# Substitutions in a minibinder against CyaY

The target is the iron donor protein CyaY from Buchnera aphidicola.

Target sequence: MNILKFHKIVDELMFTIEDKLDNYCSNIDIDYEIQYHTMTITFYNKNKIIINRQESLKQIWLATKQNGYHFKYKKKEWICDKYKDNIWNILTNTFLIETNELIIFQKNI

Starting binder sequence: NDEPPLTGYEQVELEIRGAQILARIEERLRAGEASSAAEAAADLSDDELQALRAVLRFFGPSEDELVRSVRRLLQ

Predicted starting complex, target first:
Amino acid sequence: MNILKFHKIVDELMFTIEDKLDNYCSNIDIDYEIQYHTMTITFYNKNKIIINRQESLKQIWLATKQNGYHFKYKKKEWICDKYKDNIWNILTNTFLIETNELIIFQKNI
Amino acid sequence: NDEPPLTGYEQVELEIRGAQILARIEERLRAGEASSAAEAAADLSDDELQALRAVLRFFGPSEDELVRSVRRLLQ
């Protein structure tokens, strides 16, 4: 996977996340911002999700209060090697923990 | 052997800082400001060296001569 392909695939992931936040989370007090390679989602309780694209490794790094996760793109999915879980499940579970709302993050068709 | 507990934020921030330092070393070599990884890394603090150690575990051995050179320095 070359650098241009990596950024295109990551842009699609970020668009999916932004779309979900914009369309479903309007009644939940959360904010998000994007600066270059980093998206930061801030919950009402001030906990965060930090998502950083790592160009040189072609990875996505994700931080929650509890853990750091490192995702590789495998078979059209972002998979964390340590836990063998996909980024969508990590996002869904983190939002449930931080907001008490079940917000399903998943790949757009 | 006990590692100090880091929050996920602290762990990923340390790794991001390490990636930034590695990119700076690469740029100094590319720009001709240093002739070796050792020279490019000579002014790094102990904290910066720790950040480099944190990020290097994510690189494979096969693709990056810079990473191999930096690993050798940190041994």

None of these binders was made or tested, so all structures and binding effects are predictions.

(1) What happens to affinity for the target when V12F and F58R are introduced into the binder? Prediction: Affinity falls. In binder helix 1, F12 keeps valine's contact with target A63 and also reaches I50 and W61. In helix 3, R58 hydrogen bonds to target H70 but gives up the old ring's packing against L57 and W61. Binder G8 also loses a backbone hydrogen bond to target T64. Either substitution could be responsible, and the starting design remains the baseline.

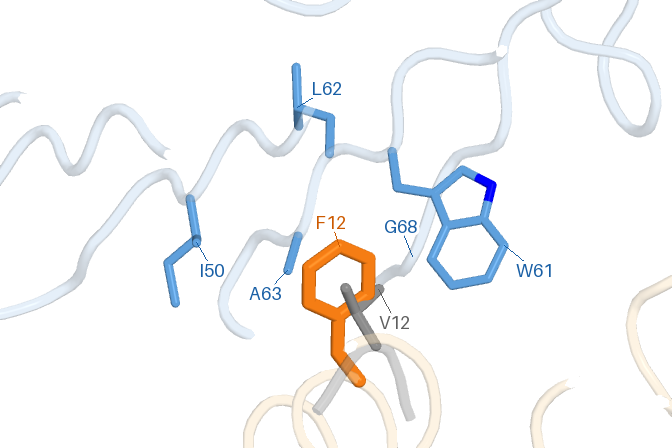
V12F, with the old side chain in gray, the new one in orange, and target I50, W61 and A63 among the residues in blue. Only one of the repeated predictions is pictured each time, with dashes for its possible hydrogen bonds; the text counts only contacts that most of the models share.

(2) What is the verdict on G8T? Prediction: About neutral. The glycine in helix 1 makes backbone-to-backbone hydrogen bonds with target T64 and K65. Threonine also bonds to that stretch of backbone and touches target N67. Binder Y9 and E13 pick up target I50, but Y9 loses its backbone bond to target T64, and binder E15 stops packing against target H70. Gains and losses may cancel, and G8 stays.

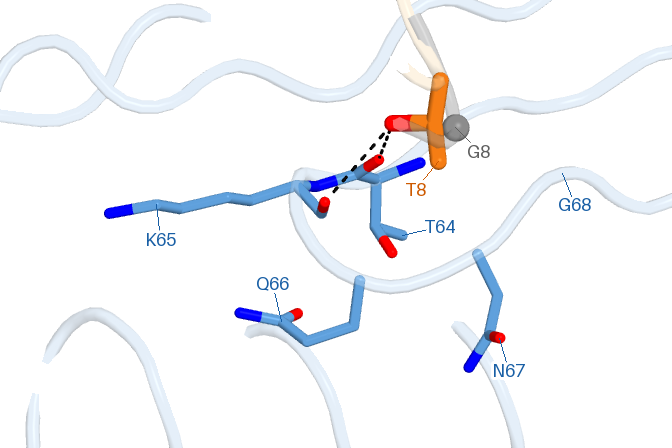
G8T beside target T64, K65 and N67.

(3) Does E15M undermine what the baseline already does well? Prediction: Yes, severely. The glutamate in helix 1 lies against target W61 and H70 and hydrogen bonds to the histidine. Methionine offers similar length without the carboxylate, so the loss of that bond is a plausible cause. The variant cannot be placed reliably on the target, which leaves its contacts unknown, and E15 is kept.

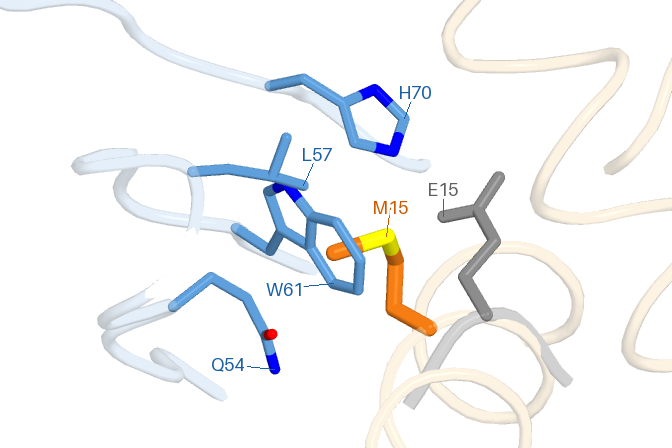
E15M laid onto the baseline's pose, near target W61 and H70.

(4) Do G8E and I16F leave the binder binding better or worse than the baseline? Prediction: Far worse. Both sit in helix 1, where G8 meets the backbone of target T64 and K65, and I16 rests on target N52 and W61. Larger side chains might crowd either spot, although threonine is tolerated at position 8. No dependable binding arrangement emerges to show which substitution matters, and neither is kept.

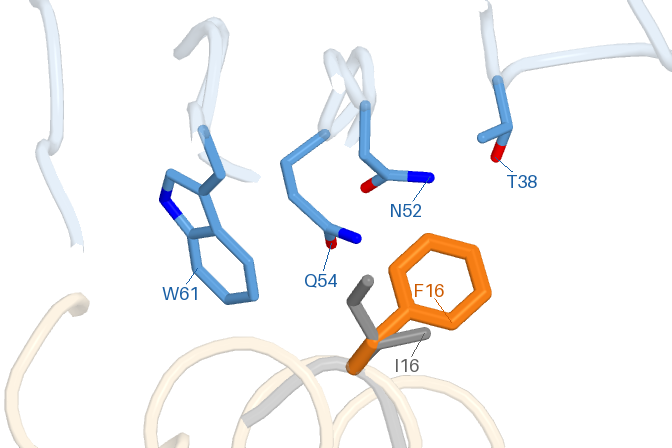
I16F overlaid on the baseline's pose, with target N52, Q54 and W61.

(5) Does F59Y do anything to binding at all? Prediction: Yes, it strengthens it. The ring in helix 3 still packs against target L57, and the added hydroxyl hydrogen bonds to target S56. Tyrosine seems to suit this loop because it serves a nonpolar residue and its polar neighbor at once. This variant becomes the baseline.

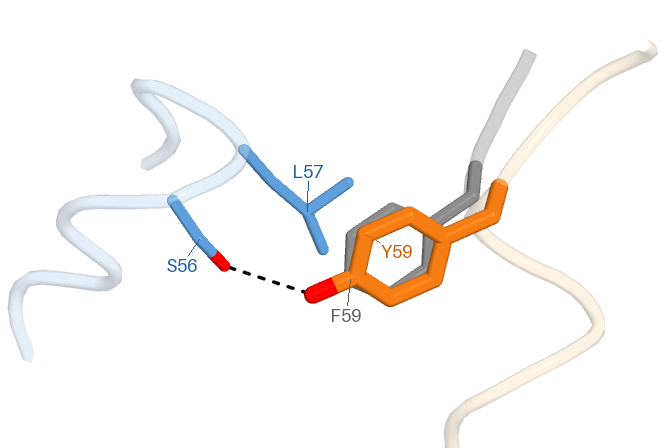
F59Y next to target S56 and L57.

(6) Should the combination of V12R and F58Q be avoided? Prediction: Yes, binding drops sharply. In the baseline, V12 touches target A63, and F58 covers target L57, W61 and H70. Putting a charge and a polar amide on this largely nonpolar surface probably costs hydrophobic packing. The variant's position on the target is too uncertain to check this, and the baseline stands.

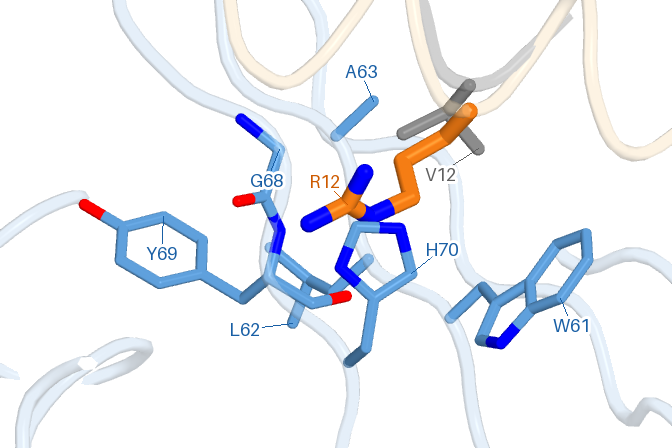
V12R superimposed on the baseline's pose, near target W61, A63 and H70.

(7) What happens to affinity when E15Q and Y59F are introduced? Prediction: Affinity falls steeply. Y59F removes the hydroxyl that bonds to target S56, while E15Q takes the charge off the side chain that bonds to target H70. No reliable complex is modelled. Reverting position 59 alone would only restore the starting design, which does have a defined interface, so E15Q likely adds to the damage. Both are dropped.

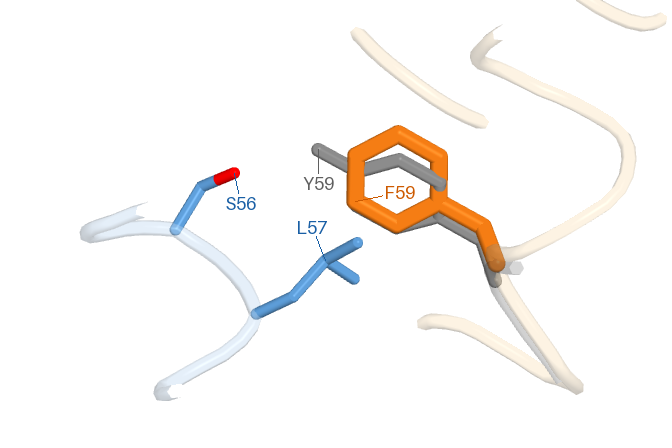
Y59F beside target S56 and L57.

(8) What is the verdict on V12I with F58L? Prediction: Beneficial. Where valine touches only target A63, isoleucine, one carbon larger, reaches W61, L62, A63, G68 and H70 across the target's strands. L58 keeps target W61 and H70 but lets go of L57. A fuller fit at position 12 is a plausible explanation, though neither substitution is tried alone. Both enter the baseline.

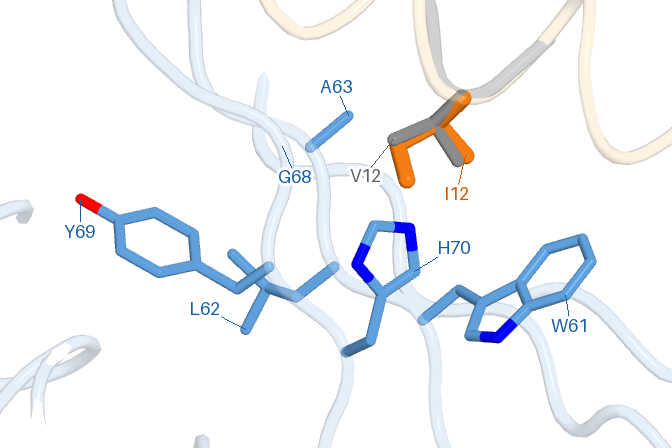
V12I among target W61, L62, A63, G68 and H70.

(9) Do A19D and P61D undermine what the baseline already does well? Prediction: No, they build on it. A19 in helix 1 only grazes target Q54 and W61, whereas aspartate reaches target S56 with a hydrogen bond. Binder position 61 lies in a loop and has no lasting target contact before or after. Elsewhere, binder Y9 gains target I50 and binder I16 loses target N52. The new bond may explain the gain, but an indirect effect of P61D cannot be excluded. Both are carried forward.

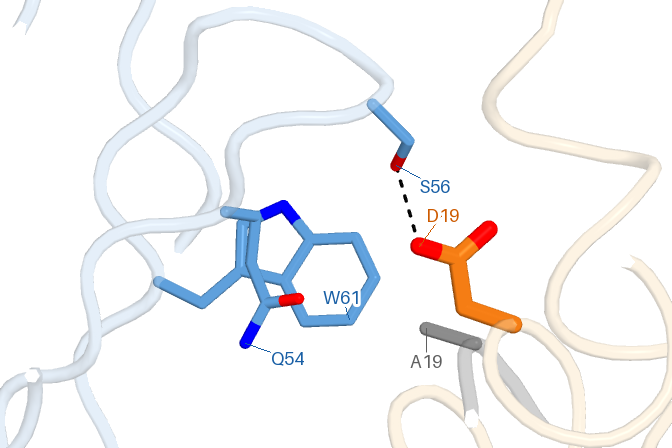
A19D with target Q54, S56 and W61.

(10) Does I12F leave binding better or worse than the baseline? Prediction: Worse. The ring keeps target W61 and A63 but trades G68 and H70 for I50 and N52. Binder Y9 loses its own contact with target I50, and a new hydrogen bond from binder D19 to target Q54 does not appear to compensate. The smaller, branched isoleucine seems to fit this site better, and it stays.

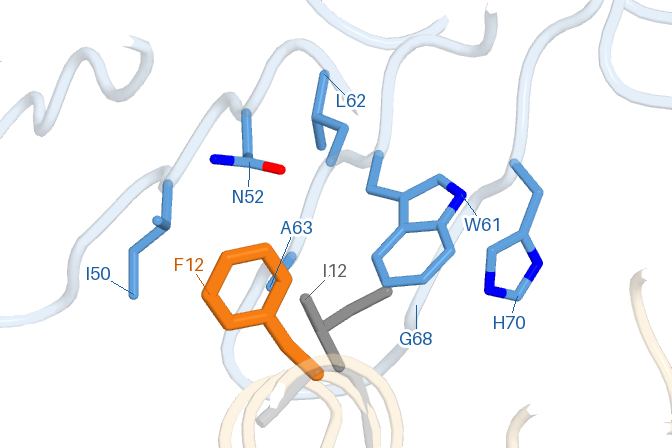
I12F amid target I50, N52, W61, A63, G68 and H70.

(11) Does Y59Q do anything to binding at all? Prediction: Yes, it weakens it. The binder's glutamine still touches target L57 but makes no hydrogen bond to target S56. A polar tip alone is apparently not enough, perhaps because the rigid tyrosine ring is what holds the hydroxyl within reach. Y59 is retained.

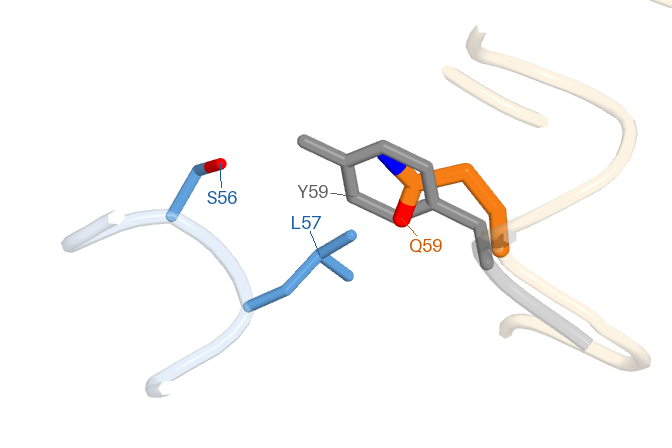
Y59Q near target S56 and L57.

(12) Should Y9I together with I12F be avoided? Prediction: Yes, binding drops a great deal. Y9 in helix 1 packs along target K48, I50, A63, T64 and K65 and hydrogen bonds to the backbone of K48 and K65. Isoleucine keeps the backbone bond to target T64 but loses both lysines entirely. F12 again shifts toward target I50 and N52. Since I12F alone costs less, losing the tyrosine probably deepens the fall. The baseline is unchanged.

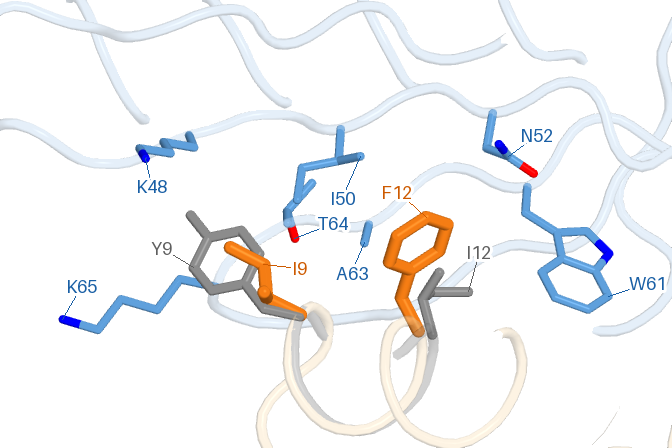
Y9I and I12F with target K48, I50, N52, W61, T64 and K65.

(13) What happens to affinity when I12F and I16D are introduced? Prediction: Affinity falls sharply. Here F12 keeps isoleucine's partners and adds target L62, but D16 hardly reaches target W61, on which I16 rests. Binder Y9 also loses its backbone bond to target T64. The drop exceeds that of I12F alone, suggesting that a short, charged side chain is a poor cover for the tryptophan. Neither substitution is kept.

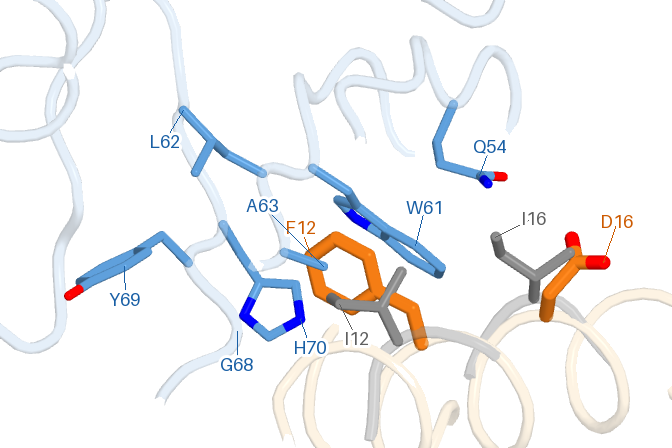
I12F and I16D near target Q54, W61, L62 and A63.

(14) What is the verdict on Y9Q? Prediction: Highly detrimental. Glutamine touches only target A63 and T64 and makes none of the tyrosine's hydrogen bonds. Neighboring binder G8 also loses its backbone bonds to target T64 and K65. Binder I12, E13 and I16 gain some packing, apparently too little to make up the loss. The tyrosine seems to anchor this end of helix 1 against the target loop, and it remains.

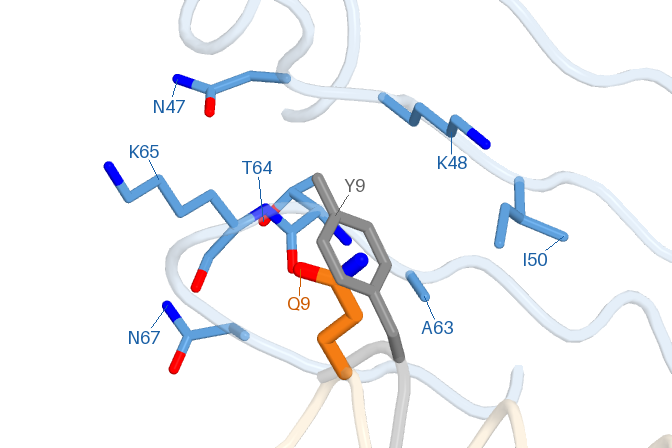
Y9Q alongside target K48, I50, A63, T64 and K65.

(15) Does E15Y undermine what the baseline already does well? Prediction: Yes, badly. Tyrosine still lies against target W61 and H70, but the hydrogen bond to H70 disappears, as does binder I12's contact with that histidine. Taken with E15M, this suggests that packing alone cannot replace glutamate's polar interaction. E15 stays.

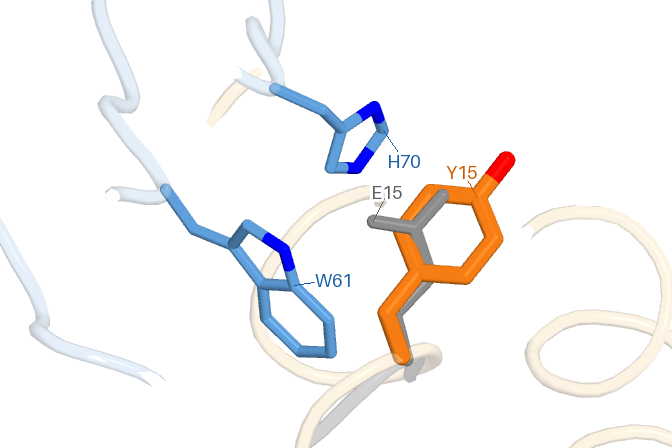
E15Y against target W61 and H70.

(16) Do L58R and Y59F leave binding better or worse than the baseline? Prediction: Worse. R58 keeps leucine's packing on target W61 and H70, and adds a hydrogen bond to H70 and a salt bridge to target D81. F59 still touches target L57 but cannot bond to S56. That loss, perhaps with the cost of stripping water from arginine, may outweigh the new polar contacts. Both substitutions are set aside.

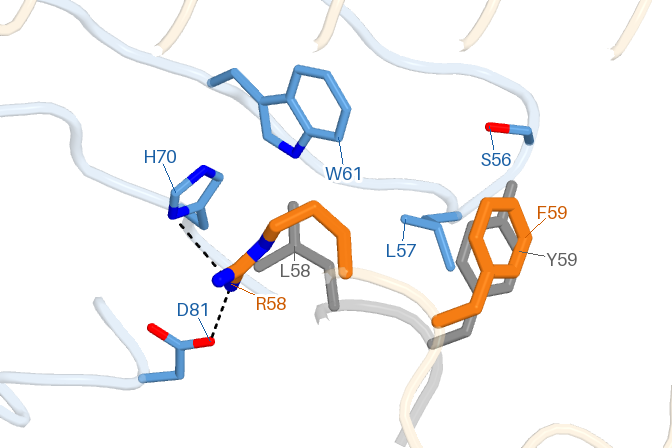
L58R and Y59F with target S56, L57, W61, H70 and D81.

(17) Do I16Y and L58Y do anything to binding at all? Prediction: Yes, they weaken it greatly. Y16 touches target W61, as isoleucine does. Y58 keeps target H70 and gains a backbone hydrogen bond with target Q59, but leaves W61. Two bulky rings may fit poorly around the tryptophan, though the contacts do not fully explain so large a drop. The baseline holds.

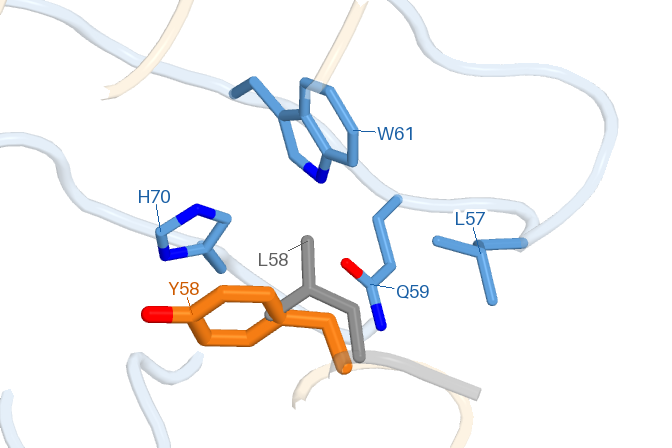
L58Y among target L57, Q59, W61 and H70.

(18) Should E15R with L58F be avoided? Prediction: Yes, binding drops. R15 still rests on target W61 and hydrogen bonds to H70, though it no longer packs against the histidine. F58 touches target H70 but loses W61. Thinner packing at either position could explain the decline. The surviving bond may be why it is milder than with the other replacements of E15, despite the reversed charge. Neither substitution is adopted.

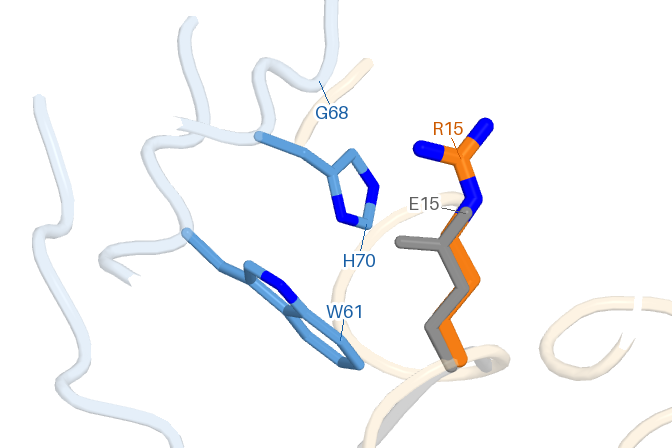
E15R near target W61, G68 and H70.

The best design overall is variant 9, which carries V12I, A19D, F58L, F59Y and P61D. It is predicted to bind far better than the starting design, and its interface is modelled with confidence.

Final binder sequence: NDEPPLTGYEQIELEIRGDQILARIEERLRAGEASSAAEAAADLSDDELQALRAVLRLYGDSEDELVRSVRRLLQ

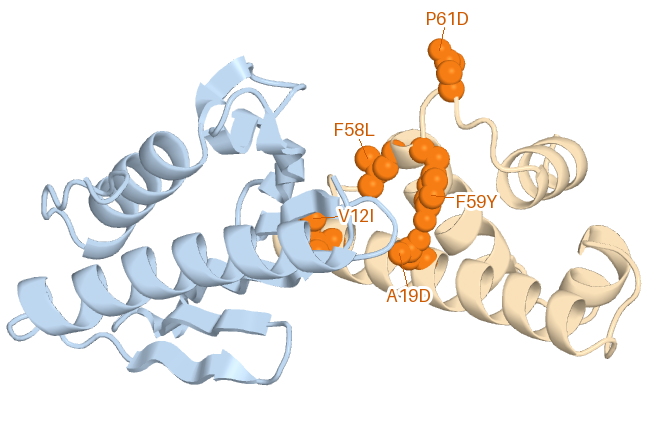
The whole final complex, with the target in pale blue, the binder in pale orange, and side chains that differ from the start as orange spheres.

What does this target want from a binder? The predictions favor medium-sized aliphatic side chains around target W61, supplied by binder I12, I16, V55 and L58, with I12 also reaching target A63, G68 and H70. They favor a rim of hydrogen bonds around that core: binder G8 and Y9 to the target backbone at T64 and K65, Y9 also to that of K48, binder E15 to target H70, and binder D19 and Y59 to target S56. Tyrosine appears to suit positions 9 and 59 because it both packs and bonds.

The predictions disfavor replacing either tyrosine, giving up E15, or enlarging position 12 to phenylalanine. Variants with charged, polar or aromatic replacements at positions 16 and 58 are also expected to bind less well, although each of those comes with a second substitution that may share the blame.